The binding site on this CdiI immunity protein domain-containing protein, from Micromonosporaceae, posed a mixed chemical problem. Its helices and loops placed hydrophobic side chains among arginines and acidic residues, so a binder had to cover a greasy surface without leaving buried charges unpaired.

Target sequence: MTDIGSSGLPESLRARIAERSALSPIDKVRALLHGYVHDADSFDEVREELRDTAETSTLFLEQYLVALETILSEPQPEGTLLRLVAGDGNRGLDDPTDASAAAYLRRLLETLRSVIASAKG

Starting nanobody: QVQLQESGGGLVQAGGSLRLSCAASGRTSYIEYSGWFRQAPGKEREFVATVNFKDGSIVYADFVKGRFTLSRDNAKNMVYLQMNSLKPEDTAVYYCGAFMFSDGTTPPPNRAYWGQGTQVTVSS

The predicted pose of the binder on its target:
């Protein structure tokens, strides 16, 4: 499945895609967590859903990848990463700290890299 | 998960008609846009007709010029494309597409779904 360029979509749909593409890195990570992690029963389910998505389009997955790289490479206010993973991701961490949340997000980052690479061949 | 299944393609002479159907199943309540797209050999995929489920508005690509009509049956999760006055230039694989977007407080992902496609061939 191929991504469609902006000329291949009607204006209102392009505008909707642009709106989601303009979200901040934090809000993009929230969207990733809400869409793929919050209700998942296991990390295998997260990986499967991301893989299925990548086979239809990598547009937003590539944005999520960049957003994760951004928030993990920059200092964040204390508690920010924990609230993302425990809150928006609905994940109980054995050690509820920003460090443990960062580790979860790095696992998600590596999974995104893998599914995007596989879809692009 | 959403699954889309197209039907109704085939071989038809120029000036003829075909009706394409798209059945959607799964978590269809999150779909915000749906419609028809086509891809001819050596060309990029392009939209043909789309509907916005929030306001019901339908948009057609310029090349349609009134020849095609998108309709839907919400109770059956069906979207249709009636294609009249077909031209050889309409020859392509036609795909049903569906789009959903996250609003930040519910779990629909920002994602597109595609059917496997149905071949339309218009002979001169």
């Amino acid at each position: 499945m191929t991504d469609i360029g902006s000329s291949g979509l009607p204006e209102s749909l392009r505008a909707r895609i642009a709106e989601r593409s303009a979200l901040s890195p934090i809000d993009k990570v929230r969207a990733l967590l809400h869409g793929y992690v919050h209700d998942a029963d296991s990390f295998d389910e997260v990986r499967e859903e991301l893989r299925d998505t990548a086979e239809t389009s990598t547009l937003f997955l590539e944005q999520y990848l960049v957003a994760l790289e951004t928030i993990l490479s920059e200092p964040q206010p204390e508690g920010t990463l924990l609230r993302l993973v425990a809150g928006d991701g609905n994940r109980g961490l054995d050690d509820p700290t920003d460090a443990s949340a960062a580790a979860y997000l790095r696992r998600l980052l590596e999974t995104l890299r893998s599914v995007i690479a596989s879809a692009k061949g | 998960q959403v699954q889309l299944q197209e039907s109704g393609g085939g071989l038809v002479q120029a000036g003829g008609s075909l009706r394409l159907s798209c059945a959607a199943s799964g978590r269809t309540s999150y779909i915000e846009y749906s419609g028809w797209f086509r891809q001819a050999p050596g060309k990029e995929r392009e939209f043909v007709a789309t509907v916005n489920f929030k306001d019901g508005s339908i948009v057609y690509a310029d090349f349609v010029k009134g020849r095609f009509t998108l309709s839907r049956d919400n109770a059956k999760n069906m979207v249709y494309l009636q294609m009249n006055s077909l031209k050889p230039e309409d020859t392509a694989v036609y795909y049903c597409g569906a789009f959903m977007f996250s609003d930040g407080t519910t779990p629909p992902p920002n994602r597109a779904y595609w059917g496997q496609g149905t071949q339309v061939t218009v002979s001169s």

All structures and effects on binding described here were computational predictions, not experimental measurements. Residues are numbered sequentially along each chain, not by an antibody scheme.

In the starting model, the nanobody's third binding loop, CDR3, lay across the target's helices, while its framework covered the target's N-terminal stretch. Each variant was built on the current lead, initially this design, and compared with it.

## Variant 1

Lys54Gly with Phe101Tyr was strongly disfavored by the calculation, and the complex could not be modelled reliably. Binder Lys54 had sat near the like charge of target Arg16, while Phe101 nestled among target Leu13, Arg16, Ile17, Arg20 and Phe60. An added hydroxyl may have fitted poorly there, but neither change was tested alone.

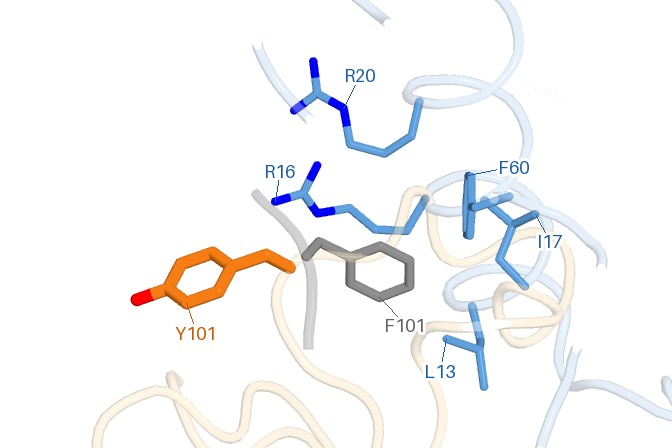
Phe101Tyr laid onto the earlier pose near target Leu13, Ile17 and Phe60, with the old side chain gray, the new one orange and target residues blue. Each close-up shows one of several predicted models, with close polar atoms joined by dashes; the discussion ignores those that don't recur across predictions.

## Variant 2

Ala112Pro in CDR3 was strongly disfavored. The alanine backbone had hydrogen-bonded to target Thr56, and no dependable placement emerged afterward. Proline lacks an amide hydrogen and restricts the backbone, which the loop apparently could not accommodate in this sequence.

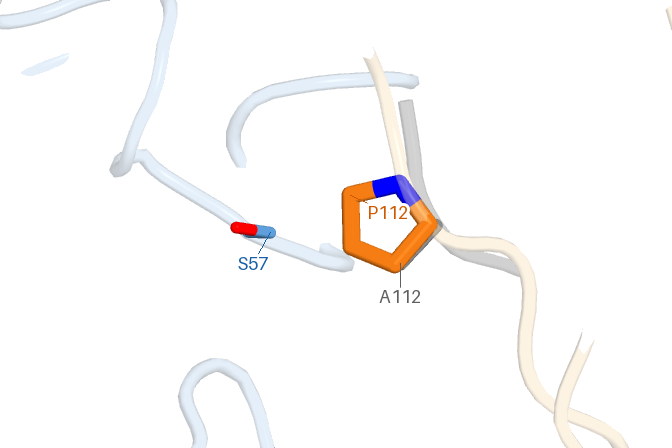
Ala112Pro beside target Ser57.

## Variant 3

Thr50Ile in CDR2 with Phe99Met in CDR3 was strongly disfavored. The positions still met target Pro10 and Leu13, respectively, but framework Phe47 lost its backbone hydrogen bond to target Gly8 and its contact with Leu9. That loosening may have outweighed gains elsewhere.

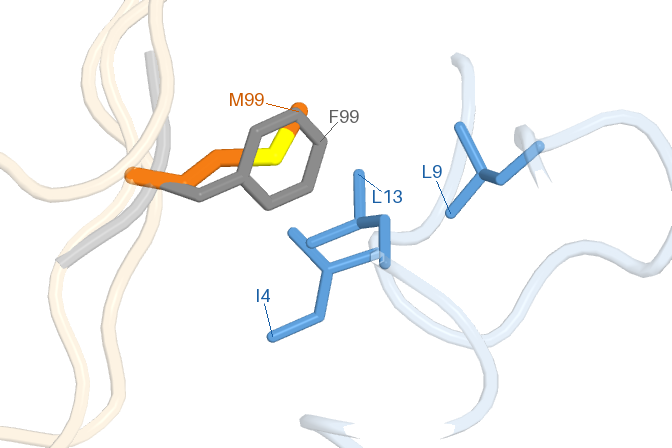
Phe99Met with target Ile4, Leu9 and Leu13.

## Variant 4

Glu32Leu and Phe101Ser together were heavily disfavored, leaving the binding mode uncertain. The first removed a CDR1 salt bridge to target Arg16, and the second took the aromatic ring away from target Leu13, Ile17 and Phe60. Either loss could have been responsible.

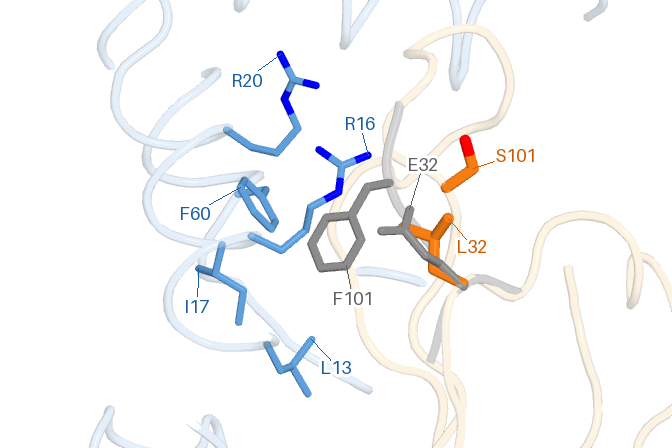
Phe101Ser and Glu32Leu laid onto the earlier pose, with target Leu13, Arg16, Arg20 and Phe60.

## Variant 5

Pro109Leu came with Ala112Ser, and the calculation strongly disfavored the pair. Binder Pro109 had rested against target Gly35 and Tyr36, whereas leucine only grazed His34 and Gly35. Ser112 kept no stable contact, giving up the bond to target Thr56. Both changes seemed to loosen CDR3.

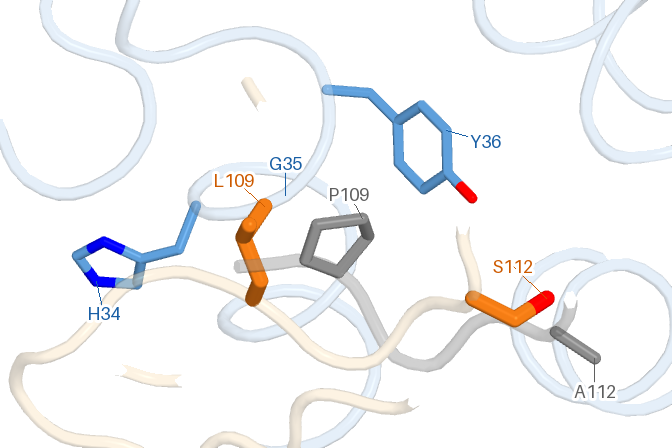
Pro109Leu and Ala112Ser with target His34, Gly35 and Tyr36.

## Variant 6

Phe99Ile with Asn110Ile was disfavored. Ile99 still met target Leu13, and Ile110 stayed against target Arg20 and Phe60, bonding to Tyr64 through its backbone. However, the binder shifted, and its Gln1 lost hydrogen bonds to target Glu49 and Asp52. A nonpolar side chain may have been a poorer neighbor for Arg20.

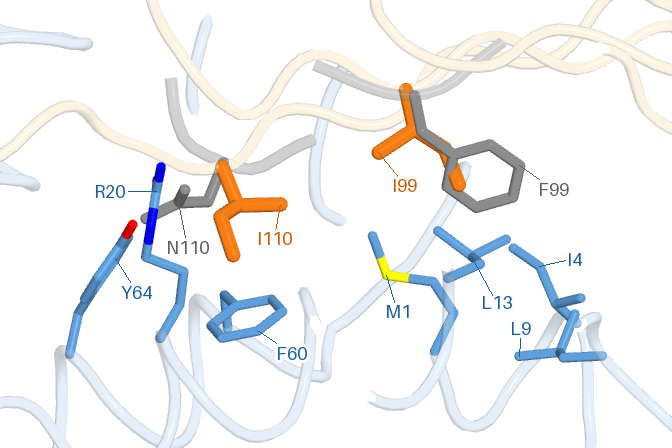
Asn110Ile and Phe99Ile with target Leu13, Arg20, Phe60 and Tyr64.

## Variant 7

Phe99Tyr was favored by the calculation and became the current lead. Tyrosine kept the contact with target Leu13 and also reached Leu9, suggesting that the longer aromatic side chain covered this patch better. Elsewhere, binder Tyr33 gained a hydrogen bond to target Ser12 and binder Arg27 a salt bridge to target Asp39, although contacts with target Asp52 were lost.

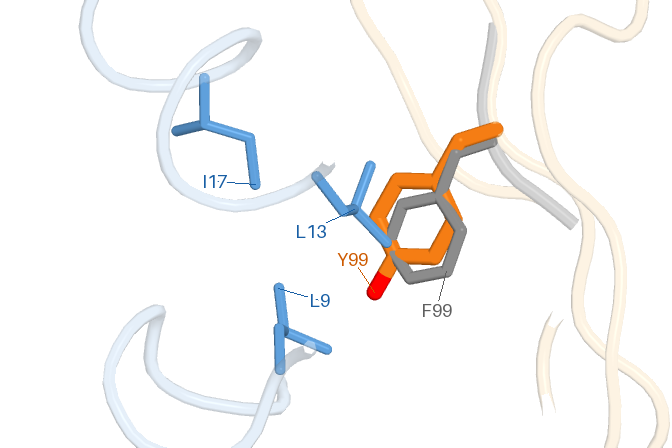
Phe99Tyr with target Leu9, Leu13 and Ile17.

## Variant 8

Pro107Thr with Ala112Pro was favored, and both joined Tyr99 in the current lead. Position 107 remained peripheral, near target His34. Pro112 settled against target Ser57, where alanine had by then only brushed Thr56, and binder Arg111 gained a salt bridge to target Asp52. Given variant 2, proline's effect appeared to depend on Tyr99, Thr107 or both.

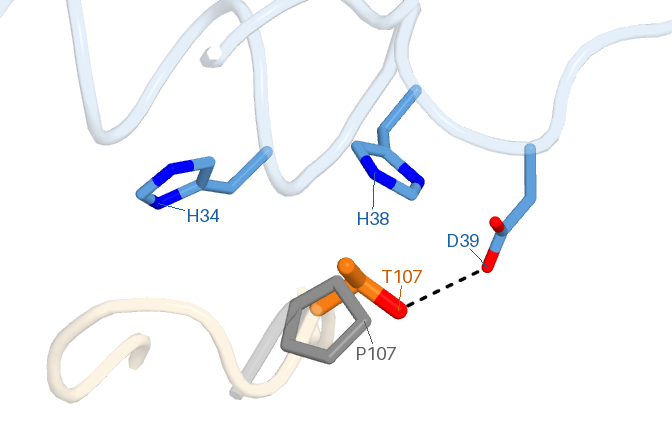
Pro107Thr with target His34, His38 and Asp39.

## Variant 9

Tyr33Ile in CDR1 was strongly disfavored, and no trustworthy complex resulted. Tyrosine had lain against target Ser12 and Leu13 and hydrogen-bonded to the serine's side chain and backbone. Isoleucine offered neither ring nor hydroxyl, so hydrophobicity alone was probably insufficient.

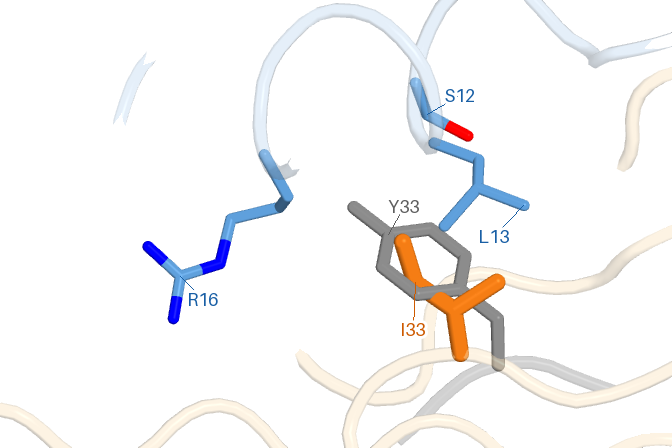
Tyr33Ile with target Ser12, Leu13 and Arg16.

## Variant 10

Thr106Asp with Pro109Ile was heavily disfavored. The binder moved, and position 106, previously without a lasting contact, formed a backbone hydrogen bond to target Arg30. Ile109 left proline's seat on target Gly35 and Tyr36 and merely skimmed Arg20 and His34. Lost bonds to target His34, Tyr64 and Asp52 probably outweighed the new contacts.

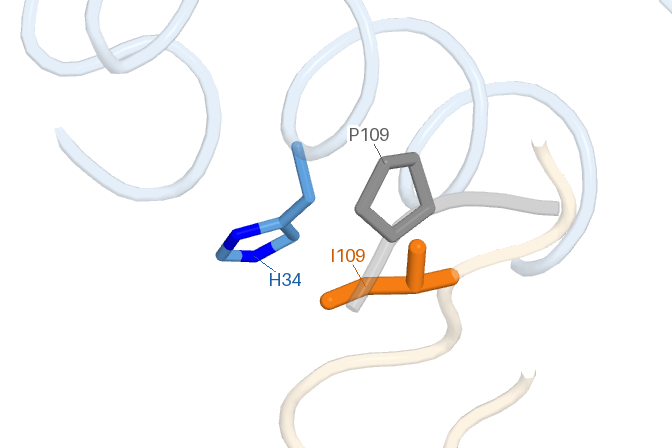
Pro109Ile near target His34, with the old binder laid onto the new pose.

## Variant 11

Tyr33Gly with Pro108Leu was strongly disfavored by the calculation, which could not place the binder with confidence. Pro108 had made only glancing contact with target Gly35, whereas Tyr33 had engaged target Ser12 and Leu13. Losing tyrosine was a plausible cause, as in variant 9, though leucine may have contributed.

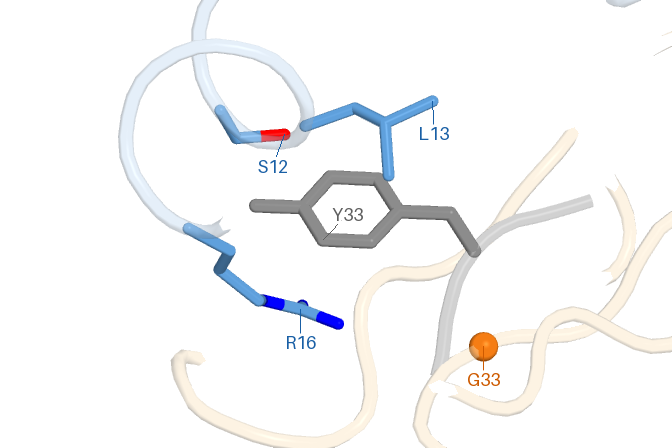
Tyr33Gly with target Ser12, Leu13 and Arg16.

## Variant 12

Gly104His with Pro109Tyr was strongly disfavored. His104 lost glycine's backbone hydrogen bond to target His34. Tyr109 bonded to the His34 backbone but gave up target Tyr36, and bonds to target Asp52, Thr53 and Tyr64 disappeared. The added bulk may have displaced the loop.

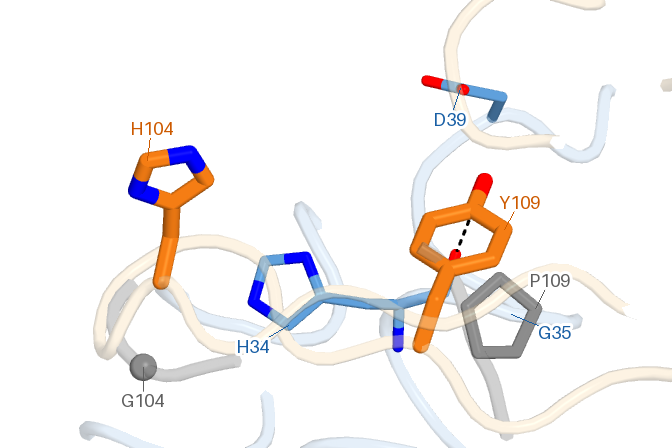
Pro109Tyr and Gly104His near target His34, Gly35 and Asp39, with the old binder laid onto the new pose.

## Variant 13

Lys54Asp with Arg111Asp was heavily disfavored and yielded no reliable structure. Lys54 had lacked a stable partner, but Arg111 had formed a salt bridge with target Asp52 and hydrogen bonds with Thr53 and Thr56. A short acid at 111 would be expected to forfeit these and repel Asp52, although its effect was not isolated.

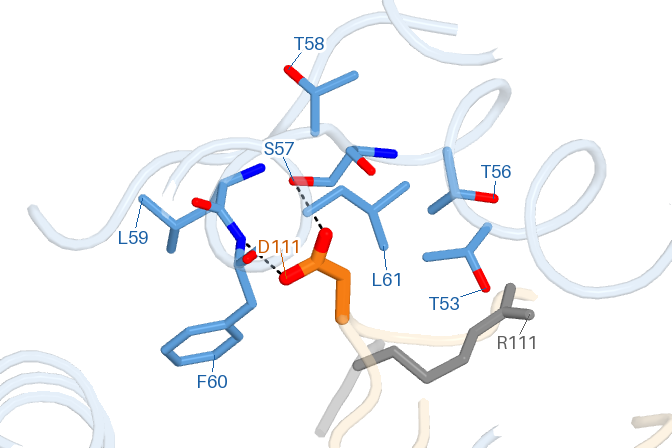
Arg111Asp with target Thr53, Thr56, Ser57 and Phe60.

## Variant 14

Pro109Ile alone was strongly disfavored by the calculation. As in variant 10, the binder shifted and position 109 slipped off target Gly35 and Tyr36. Binder Gly104, Asn110 and Arg111 lost their bonds to target His34, Tyr64 and Asp52, respectively. This disruption therefore did not require Thr106Asp.

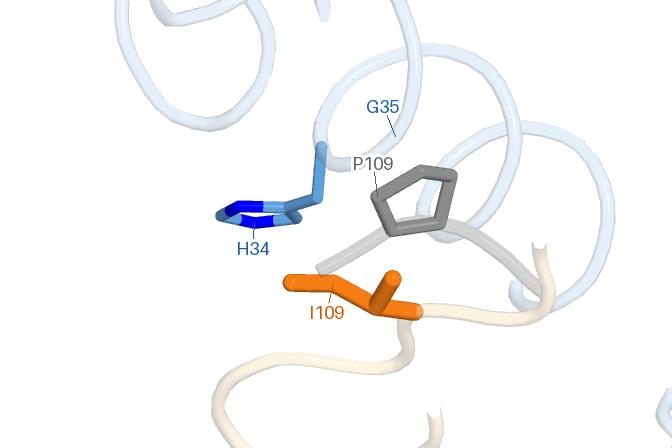
Pro109Ile near target His34 and Gly35, with the old binder laid onto the new pose.

## Variant 15

The sole change was Tyr99Met, which the calculation strongly disfavored, leaving the binder's position unresolved. Tyrosine had spanned target Leu9 and Leu13. Together with variants 3 and 6, this suggested that the patch preferred a flat aromatic ring to a flexible or branched chain.

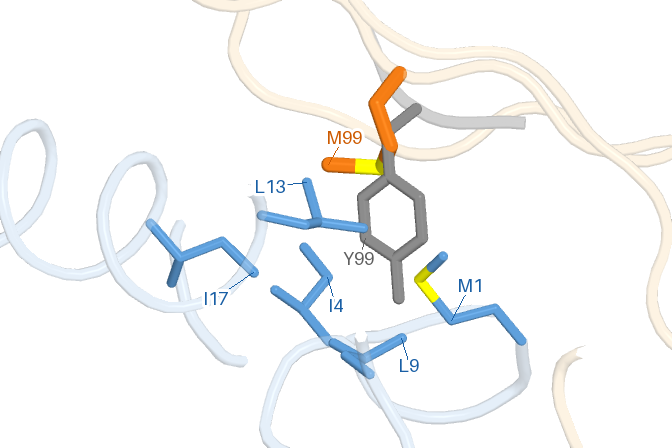
Tyr99Met with target Ile4, Leu9, Leu13 and Ile17.

## Variant 16

Pro109Ile with Asn110Asp was favored, and both changes entered the current lead. Asp110 turned asparagine's contact with target Arg20 into a salt bridge, while keeping the Phe60 contact and the hydrogen bond to Tyr64. Ile109 now held proline's place on target Gly35 and Tyr36. Binder Thr106 gained contact with target His38, although binder Asp103 lost salt bridges to target Arg16 and Arg20, and binder Gly104 its bond to target His34.

Only Asn110Asp separated this design from variant 14, so it accounted for the reversal, perhaps by anchoring the loop. Whether isoleucine improved on proline beside Asp110 remained untested.

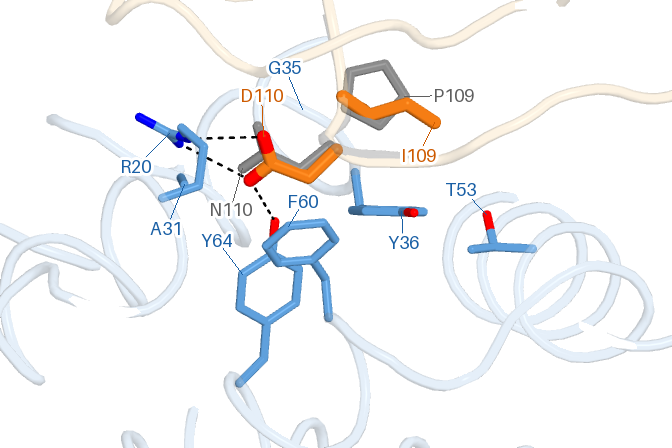
Asn110Asp and Pro109Ile with target Arg20, Gly35, Tyr36, Phe60 and Tyr64.

## The resulting design

Variant 16 was the best overall and was strongly favored over the start, with a confidently predicted interface. It carried Phe99Tyr, Pro107Thr, Pro109Ile, Asn110Asp and Ala112Pro.

Final sequence: QVQLQESGGGLVQAGGSLRLSCAASGRTSYIEYSGWFRQAPGKEREFVATVNFKDGSIVYADFVKGRFTLSRDNAKNMVYLQMNSLKPEDTAVYYCGAYMFSDGTTTPIDRPYWGQGTQVTVSS

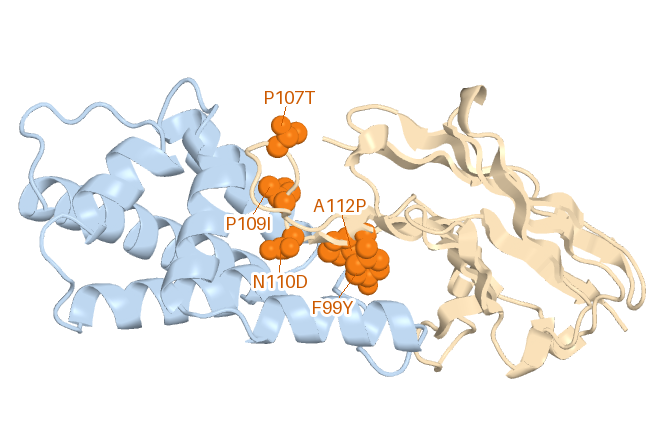
The final complex, with the target pale blue, the binder pale orange and side chains that differ from the start as orange spheres.

The predictions favored aromatic cover for the target's hydrophobic surface: binder Tyr99 on Leu9 and Leu13, Tyr33 at Ser12 and Leu13, and Phe101 among Leu13, Ile17 and Phe60, though Phe101 was never changed alone. Framework Phe37, Arg45, Phe47 and Trp114, none of them varied, covered the target's N-terminal stretch.

Around that core, the favored design matched charges, with binder Glu32 opposite target Arg16, Asp110 opposite Arg20, and Arg111 opposite Asp52. Two further binder contacts depended on context. Ile109 was favored on target Gly35 and Tyr36 only with Asp110, and Pro112 on target Ser57 only with Tyr99 and Thr107 present.

The predictions argued against removing the aromatic rings, against variants that erased or reversed the paired charges, and against bulkier residues at 109 without the neighboring acid. They also disfavored variants that gained contacts near target Arg30 while surrendering bonds to Asp52 and Tyr64.